The target is the excisionase family DNA binding domain protein from Ktedonobacter racemifer DSM 44963.

Target sequence: MKRRTLTAQDEPPHPPIQLQPLLIDVDTVAVVLSMGRTKVYELIAREELPVLRFGKAVRVYLPELQAWIVRRIQSERDLIA

Starting antibody Fv, with each chain numbered sequentially: VH: QVQLQESGPGLVKPSETLSVTCTVSGGSVSSSFVLNGWIRQPPGKGLEWIGSIFNGVSTNYNPSLKSRVTISVDTSKNQFSLKLSSVTAADTAVYYCARMELIYDEEEGILTFAGFAHWGQGTLVTVSS VL: DIQMTQSPSTLSASVGDSVTITCRASQSVDSKLAWYQQKPGKAPKLLIYKASTLQSGVPSRFSGSGSGTEFTLTISSLQPDDFATYYCQQYLGPLYTFGQGTKLEIK

This is the structural model for those sequences.
Amino acid sequence: MKRRTLTAQDEPPHPPIQLQPLLIDVDTVAVVLSMGRTKVYELIAREELPVLRFGKAVRVYLPELQAWIVRRIQSERDLIA
Amino acid sequence: QVQLQESGPGLVKPSETLSVTCTVSGGSVSSSFVLNGWIRQPPGKGLEWIGSIFNGVSTNYNPSLKSRVTISVDTSKNQFSLKLSSVTAADTAVYYCARMELIYDEEEGILTFAGFAHWGQGTLVTVSS
Amino acid sequence: DIQMTQSPSTLSASVGDSVTITCRASQSVDSKLAWYQQKPGKAPKLLIYKASTLQSGVPSRFSGSGSGTEFTLTISSLQPDDFATYYCQQYLGPLYTFGQGTKLEIK
């Protein structure tokens, strides 16, 4: 279970909203992963990237994206080892 | 209250590496909600995006410059830097650092980028013999 | 690569006029479009993001509209301070592109 933690170095953006969902869209995922949008959509289509769907909208939970990145790094190490 | 300031040598010889540094104050260079970028403007010409770094680690570069560009971060000095190799006179420009933040979009219910809201004042780098 | 084309390249107008500047993207950028104002010797200033959302501190005589591939910046009741060069910029990501600029000149 993750605890809610805010640190001075990594504070959320400052609008009046106290709780912000950490959801991002595919365009922002492309920036985070340093990938083209086409590659991100390929990962989604192959169900390799975990997403949330709200009707037509596709959203990614930023902490889950980080966890996905970690799992992918570990998988690469296991194949090499 | 985030402020950005460019610093660099002003003059670079052809074929050498151009290097410019941006010092960030009032915010972290490596925030998880921040994209820091480099934009240049040749004298009398338009703006050209060079590249960006998100969260201090994820880089993306303009494809026309990608083979010559490196953006890096020094978290201890709260700085990010641009290196552009093998320069020619065509690389003479004012170099701007700029910052784009993720903000909450109530309509879409997401964190999303909101354009480059913070800019340094720019530094001219001239490529000349 | 997404190309951004502005029109007109130069626009002459008088104080009190309303003007419209157009920006066209070579492919859809959804609403990930920003407008900037730049005066000589100064850094660009963000006016509008998400095609139509006014940046804090920007006068309400500036407005933006559009989505997909066609966008407009409208400046109503021009003031002397509004004579500058205007740029659109797509930020769909991960790569970004500016339009070539529109110079707004006083007549």
């Amino acid at each position: 279970m993750k605890r809610r933690t805010l640190t001075a170095q990594d504070e959320p953006p400052h609008p009046p909203i106290q709780l912000q969902p950490l959801l991002i869209d595919v365009d922002t995922v492309a920036v985070v992963l340093s990938m083209g949008r086409t590659k991100v959509y390929e990962l989604i289509a192959r169900e390799e990237l975990p997403v949330l769907r709200f009707g037509k909208a596709v959203r990614v939970y930023l902490p889950e994206l980080q966890a996905w990145i970690v799992r992918r790094i570990q998988s690469e190490r296991d194949l090499i080892a | 209250q985030v402020q950005l300031q460019e610093s660099g040598p002003g003059l670079v010889k052809p074929s050498e590496t151009l290097s410019v540094t941006c010092t960030v104050s009032g915010g972290s260079v490596s925030s998880s909600f921040v994209l820091n970028g480099w934009i240049r403007q040749p004298p009398g010409k338009g703006l050209e995006w060079i590249g960006s770094i998100f969260n201090g680690v994820s880089t993306n570069y303009n494809p026309s410059l990608k083979s010559r560009v490196t953006i890096s971060v020094d978290t201890s000095k709260n700085q990010f830097s641009l290196k552009l190799s093998s320069v020619t006179a065509a690389d003479t420009a004012v170099y701007y650092c700029a910052r784009m933040e993720l903000i909450y979009d109530e309509e879409e219910g997401i964190l999303t980028f909101a354009g480059f809201a913070h800019w340094g004042q720019g530094t001219l780098v001239t490529v000349s013999s | 690569d997404i190309q951004m084309t502005q029109s007109p390249s130069t626009l002459s107008a008088s104080v009190g006029d309303s003007v419209t500047i157009t920006c066209r993207a070579s492919q859809s950028v959804d609403s990930k479009l920003a407008w900037y104002q730049q005066k000589p010797g100064k850094a660009p200033k963000l006016l509008i993001y998400k095609a139509s959302t006014l940046q804090s501190g920007v006068p309400s005589r500036f407005s933006g509209s559009g989505s997909g591939t066609e966008f407009t910046l409208t400046i109503s009741s021009l003031q002397p301070d509004d004579f500058a060069t205007y740029y659109c910029q797509q930020y769909l990501g991960p790569l970004y592109t500016f339009g070539q600029g529109t110079k707004l000149e006083i007549k």

All structures and binding outcomes described here are computed predictions, not measurements.

## Step 1: VH Ser58Pro + Gly109Asp

With VH Ser58Pro in CDR-H2 and VH Gly109Asp in CDR-H3, computed binding drops sharply. In the starting design, VH Ser58 hydrogen-bonds to the backbone of target Val32, while VH Gly109 only grazes target Pro21 and Leu23. The variant cannot be placed reliably on the target. Proline removes a hydroxyl and constrains the backbone, and aspartate adds bulk and charge, so either could be responsible. The starting design remains the parent.

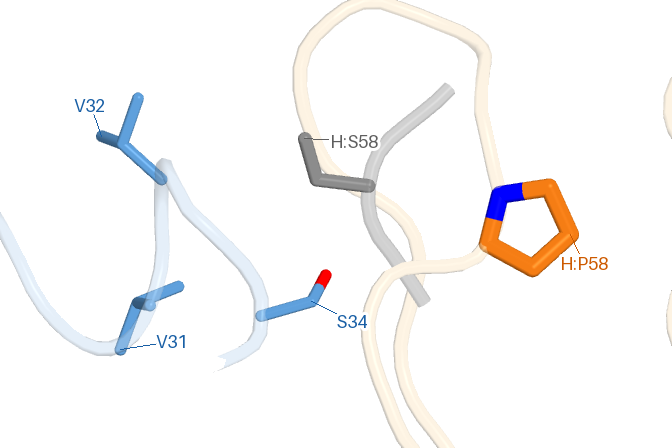
VH Ser58Pro laid onto the parent's pose near target Val31, Val32 and Ser34, with the old side chain gray, the new one orange and target residues blue. These views use one predicted model apiece and draw its polar contacts as dashes; some don't hold up in repeat predictions, and the text doesn't count them.

## Step 2: VH Leu111Arg

The CDR-H3 mutation VH Leu111Arg ranks higher than the parent. Leucine rests against target Leu22 and makes a backbone-to-backbone hydrogen bond with target Leu23. Arginine keeps that bond and trades the packing for a hydrogen bond to the backbone of target Pro21.

A long hydrogen-bond donor plausibly suits this target loop, where a backbone carbonyl is available. The gain comes even though VH Glu108, VH Ile110 and VL Pro94 lose contacts with target Arg59, Ile24 and Met35, respectively. This variant becomes the parent.

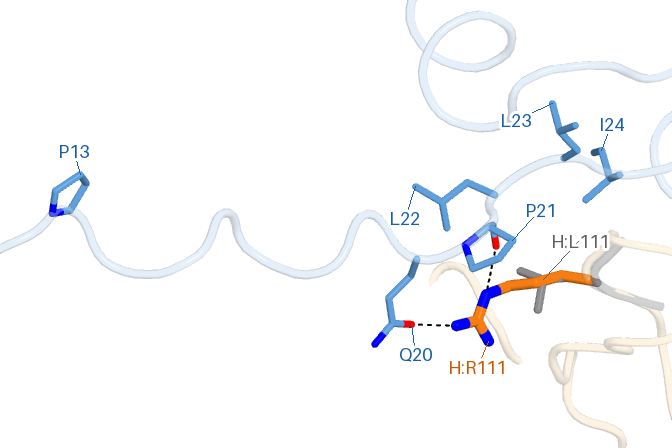
VH Leu111Arg with target Pro13 and the stretch from Gln20 to Ile24.

## Step 3: VH Ser32Leu

VH Ser32Leu, in CDR-H1, leaves computed binding essentially unchanged. Serine sits at the fringe of target Leu62 and Gln66. The larger leucine packs against that glutamine, and VL Pro94 regains target Met35. A nonpolar side chain may have little to gain from a polar partner, and the mutation is not kept.

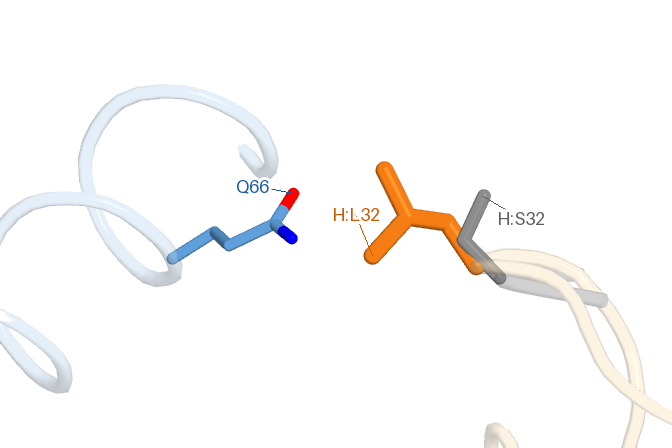
VH Ser32Leu beside target Gln66.

## Step 4: VH Ile110Phe

By the model, VH Ile110Phe makes the antibody far less likely to bind. This CDR-H3 isoleucine lies against target Leu23, Asp25 and Arg59. With phenylalanine, no dependable arrangement of the complex emerges, so there are no new contacts to compare. Both residues are hydrophobic, but a broad, rigid ring may not fit a space that suits a compact branched chain. The parent keeps isoleucine.

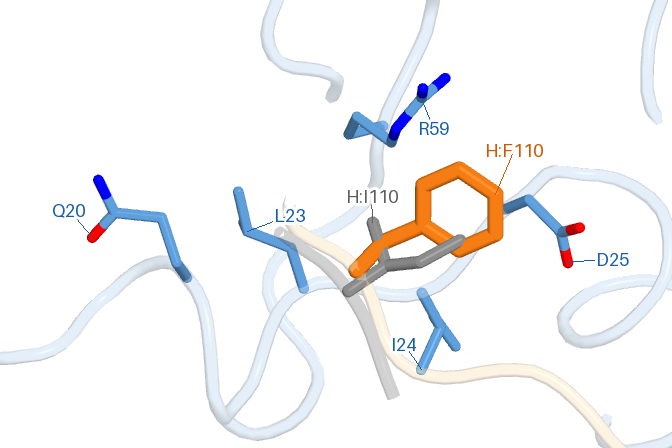
VH Ile110Phe among target Gln20, Leu23, Ile24, Asp25 and Arg59.

## Step 5: VH Leu102Phe

VH Leu102Phe, also in CDR-H3, underperforms the parent in silico. Leucine contacts target Thr28, and phenylalanine reaches both Thr28 and Ile24. In addition, VH Glu108 recovers its backbone hydrogen bond to target Arg59, and VH Ile110 meets target Ile24 again. These gains do not explain the decline, and they show that a design with more contacts can still rank lower. Leucine stays.

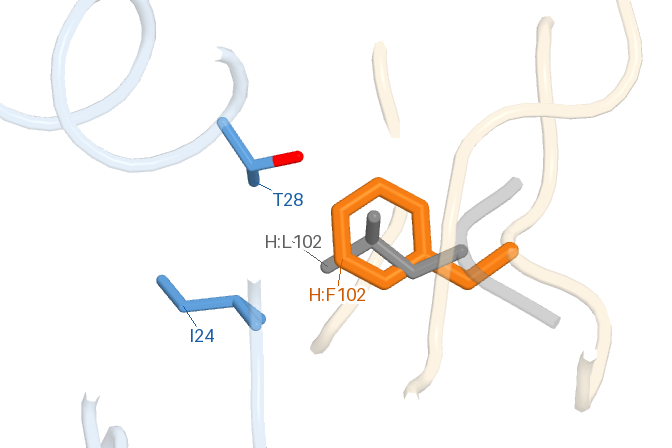
VH Leu102Phe next to target Ile24 and Thr28.

## Step 6: VH Phe113Ile

Computed binding falls steeply with the CDR-H3 mutation VH Phe113Ile. Phenylalanine covers Thr28 and Val31 on a target helix. Isoleucine touches both and adds target Val32, but the antibody shifts position.

VH Ser58 and Thr59 lose their hydrogen bonds to target Val32 and Ser34, VL Lys32 loses its salt bridge to target Asp27, and VH Glu108 approaches the like charge of target Asp25. New contacts with target Leu62 and Arg37 do not compensate. The ring may help set the orientation on which the other loops depend, and the parent retains it.

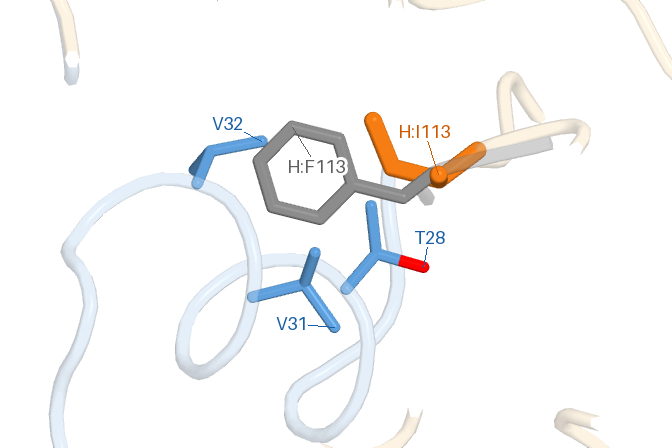
VH Phe113Ile near target Thr28, Val31 and Val32, with the parent laid onto the new pose.

## Step 7: VH Thr59Asp

In CDR-H2, VH Thr59Asp ranks about level with the parent. Both residues hydrogen-bond to target Ser34 through their own backbone, which probably explains why the side chain swap matters so little. VL Pro94 picks up target Met35, again with no evident benefit. The parent is unchanged.

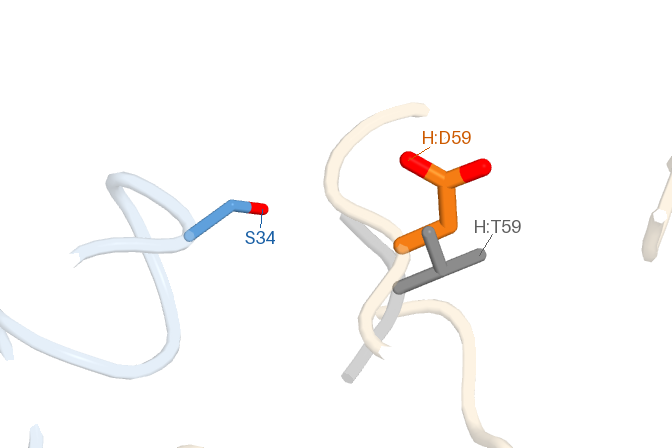
VH Thr59Asp alongside target Ser34.

## Step 8: VL Pro94Leu

VL Pro94Leu, in CDR-L3, is expected to hurt binding. Proline nestles against target Ala30, Val31 and Gly36. Leucine keeps Val31 but exchanges the other two for target Ser34 and Met35.

Elsewhere, VL Asp30 gains a salt bridge to target Arg37, and packing against target Asp27 passes from VL Leu92 to VL Lys32. However, VH Ser58 loses its hydrogen bond to target Val32, and VH Asn60 parts from target Ser34. The cost may lie in the altered footprint and the disturbance to CDR-H2. The mutation is dropped.

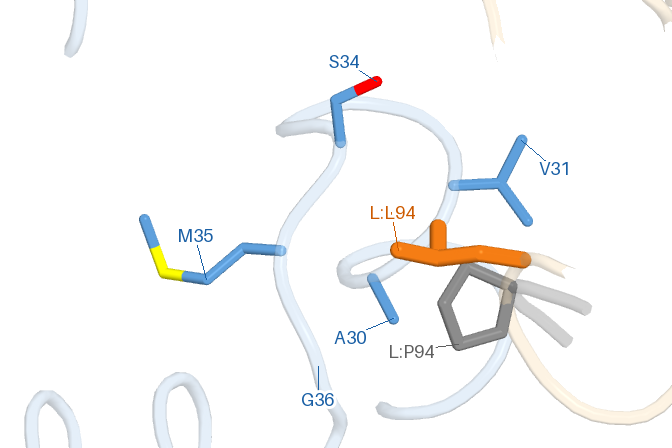
VL Pro94Leu with target Ala30, Val31, Ser34, Met35 and Gly36.

## Step 9: VH Ser58Asn

The variant carrying VH Ser58Asn ranks lower than the parent. Like serine, asparagine packs against target Val32 and hydrogen-bonds to its backbone, so the contacts offer no explanation. Perhaps the small hydroxyl makes this bond with less strain than the longer amide. Serine is retained.

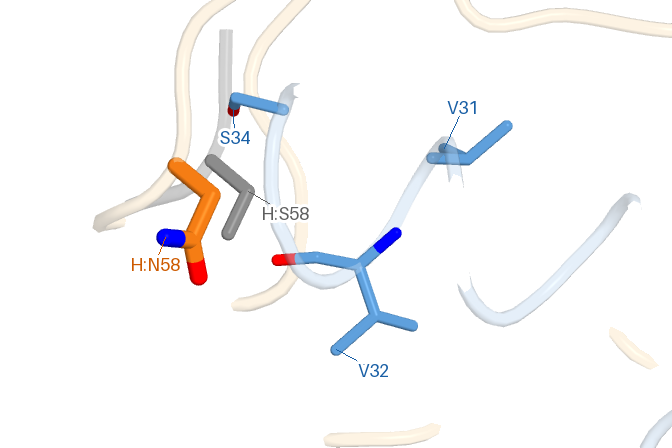
VH Ser58Asn near target Val31, Val32 and Ser34.

## Step 10: VH Tyr104Gln + Thr112Gln

Computed binding goes down when VH Tyr104Gln + Thr112Gln enters CDR-H3. VH Tyr104 leans on target Pro21, which its replacement hardly reaches. VH Thr112 only brushes target Asp25, and glutamine there makes similarly faint contact with target Asp25 and Thr28.

Aromatic rings often pack well against proline, so losing the tyrosine is a plausible cause, although neither mutation is tested alone. A salt bridge from VL Asp30 to target Arg37 and contact between VL Pro94 and target Met35 do not offset the loss. Neither mutation is carried forward.

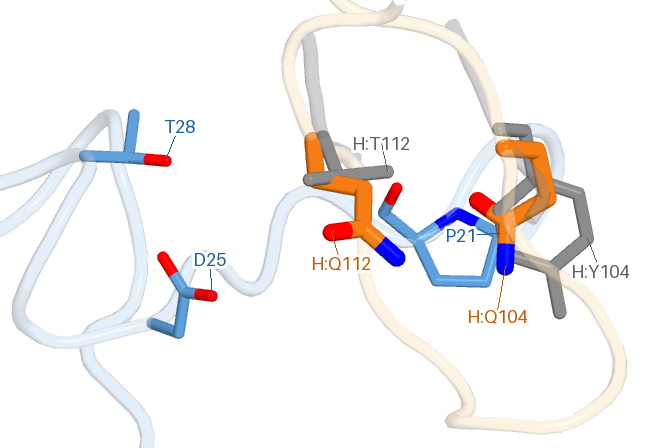
VH Tyr104Gln + Thr112Gln with target Pro21, Asp25 and Thr28.

## Step 11: VH Ser58Gly + Leu102Ile

The pair VH Ser58Gly + Leu102Ile ranks far below the parent. The original residues engage target Val32 and Thr28, respectively, whereas the variant has no trustworthy placement. Glycine removes the hydrogen-bonding hydroxyl and may loosen CDR-H2, while isoleucine moves a branch closer to the CDR-H3 backbone. Their effects cannot be separated, and both are discarded.

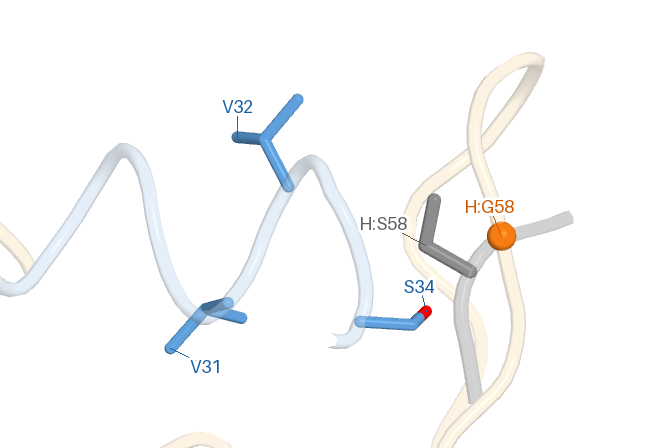
VH Ser58Gly beside target Val31, Val32 and Ser34.

## Step 12: VH Phe113Tyr

With VH Phe113Tyr, the model finds the antibody less likely to bind. Tyrosine still covers target Thr28 and Val31, but the pose moves and VH Ser58 and Thr59 lose their hydrogen bonds. VH Phe33 leaves target Leu22 for Val32 and Gln66, and VH Ile110 regains target Ile24.

The same two CDR-H2 bonds disappear with isoleucine in step 6. This suggests that the site favors the particular shape of phenylalanine, with even an added hydroxyl enough to unsettle it. The parent stands.

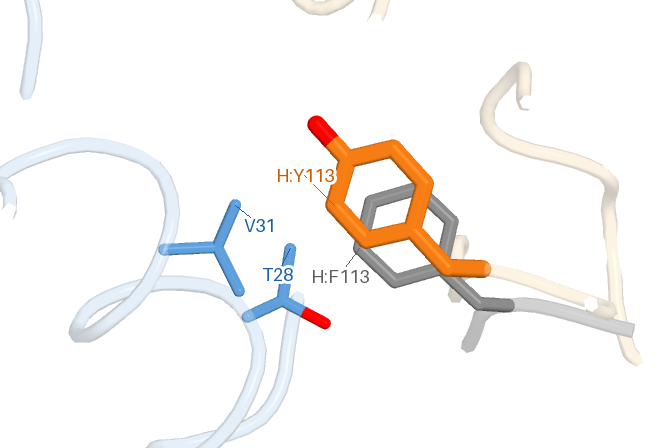
VH Phe113Tyr against target Thr28 and Val31.

## Step 13: VH Phe33Pro

The CDR-H1 mutation VH Phe33Pro underperforms in silico. Phenylalanine spans target Leu22 and Leu62, while proline reaches only Leu62, and VH Leu102 also loses target Thr28. A large hydrophobic side chain seems better able to bridge the two target leucines, and proline may reshape the loop as well. Phenylalanine stays.

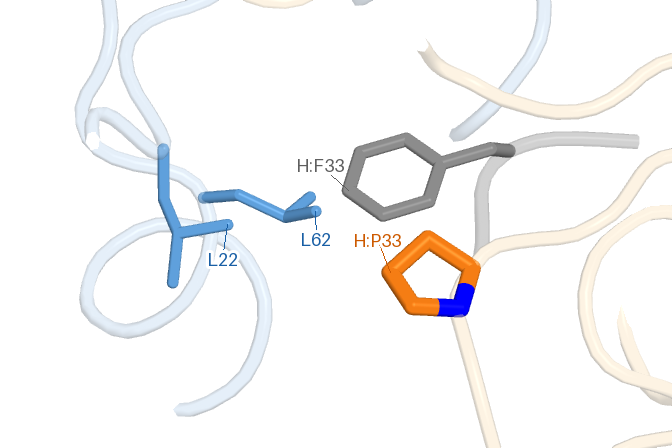
VH Phe33Pro with target Leu22 and Leu62.

## Step 14: VH Phe54Tyr

Computed binding goes up with VH Phe54Tyr in CDR-H2. Either ring lies against target Val32 and no new hydrogen bond appears, so the contacts leave the gain unexplained. The hydroxyl may suit a partly exposed position. The same substitution ranks lower at VH position 113, a reminder that even a conservative change depends on its surroundings. VH Tyr54 joins VH Arg111 in the parent.

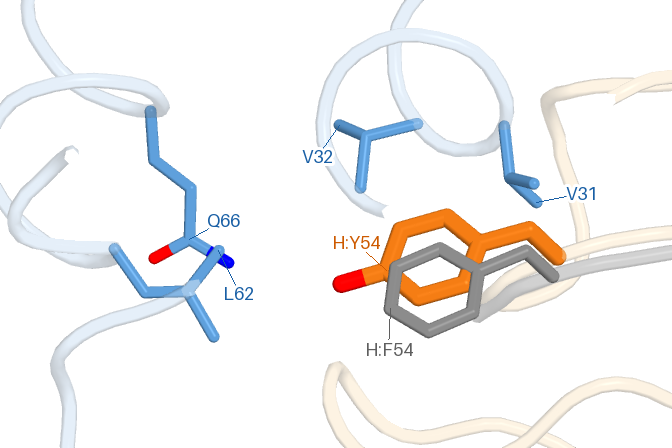
VH Phe54Tyr amid target Val31, Val32, Leu62 and Gln66.

## Step 15: VH Ser30Thr + VL Pro94Arg

VH Ser30Thr + VL Pro94Arg outperforms the parent in silico. VH position 30, in CDR-H1, has no consistent target contact before or after. VL Arg94 preserves proline's contacts with target Ala30, Val31 and Gly36, extends to Ser34 and Met35, and hydrogen-bonds to the Met35 backbone. Unlike leucine in step 8, it widens its footprint without giving any up.

VH Tyr54 now also touches target Val31, and VH Asn60 hydrogen-bonds to that valine's backbone. VL Asp30 gains a salt bridge to target Arg37, while VL Lys32 loses the one to target Asp27. The visible changes center on the arginine, but neither mutation is isolated, so the gain belongs to the pair. Both are kept.

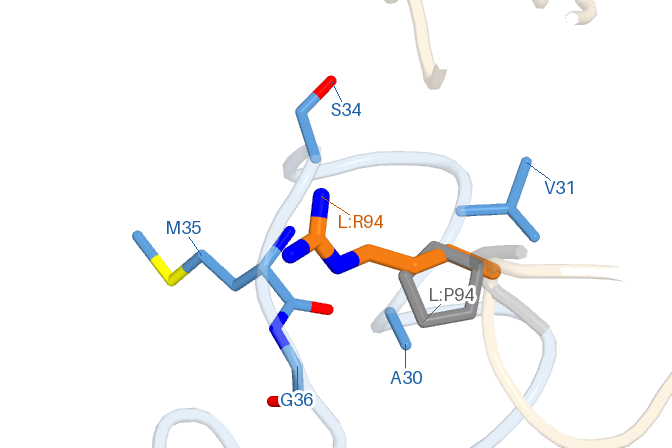
VL Pro94Arg with target Ala30, Val31, Ser34, Met35 and Gly36.

## The resulting design

The best design carries VH Ser30Thr + Phe54Tyr + Leu111Arg together with VL Pro94Arg. It ranks far above the start in predicted binding, although confidence in its modelled interface is only moderate.

Final sequences: VH: QVQLQESGPGLVKPSETLSVTCTVSGGSVTSSFVLNGWIRQPPGKGLEWIGSIYNGVSTNYNPSLKSRVTISVDTSKNQFSLKLSSVTAADTAVYYCARMELIYDEEEGIRTFAGFAHWGQGTLVTVSS VL: DIQMTQSPSTLSASVGDSVTITCRASQSVDSKLAWYQQKPGKAPKLLIYKASTLQSGVPSRFSGSGSGTEFTLTISSLQPDDFATYYCQQYLGRLYTFGQGTKLEIK

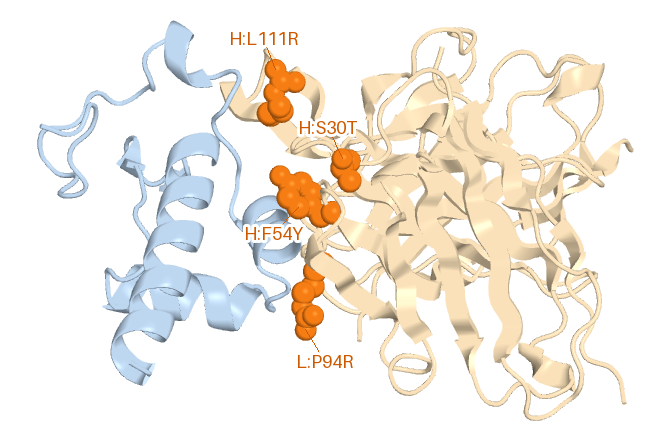
The whole final complex, with the target pale blue, the antibody pale orange and side chains that differ from the start as orange spheres.

The predictions favor closely fitted hydrophobic side chains on the target helix bearing Thr28, Val31 and Val32, supplied by VH Leu102, Phe113 and Tyr54. Around them, VH Phe33 bridges target Leu22 and Leu62, VH Tyr104 lays a ring against target Pro21, and the compact VH Ile110 fits beside target Leu23.

They also favor hydrogen-bond donors for the target's backbone: a small serine at VH 58 for Val32, asparagine at VH 60 for Val31, and long arginines at VH 111 and VL 94 for the loop residues Pro21 and Met35. VL Lys32 and Asp30 offer opposite charges to target Asp25 and Arg37, though VL Asp30 remains close to the like charge of target Asp27.

By the model, the changes to avoid are phenylalanine at VH 102 or 110, loss of the ring at VH 33 and possibly VH 104, leucine at VL 94, and the tested replacements of VH Ser58 and Phe113. Extra bulk alone is not expected to help. The predictions instead favor side chains that reach the target's backbone while leaving the hydrophobic fit and the CDR-H2 hydrogen bonds in place.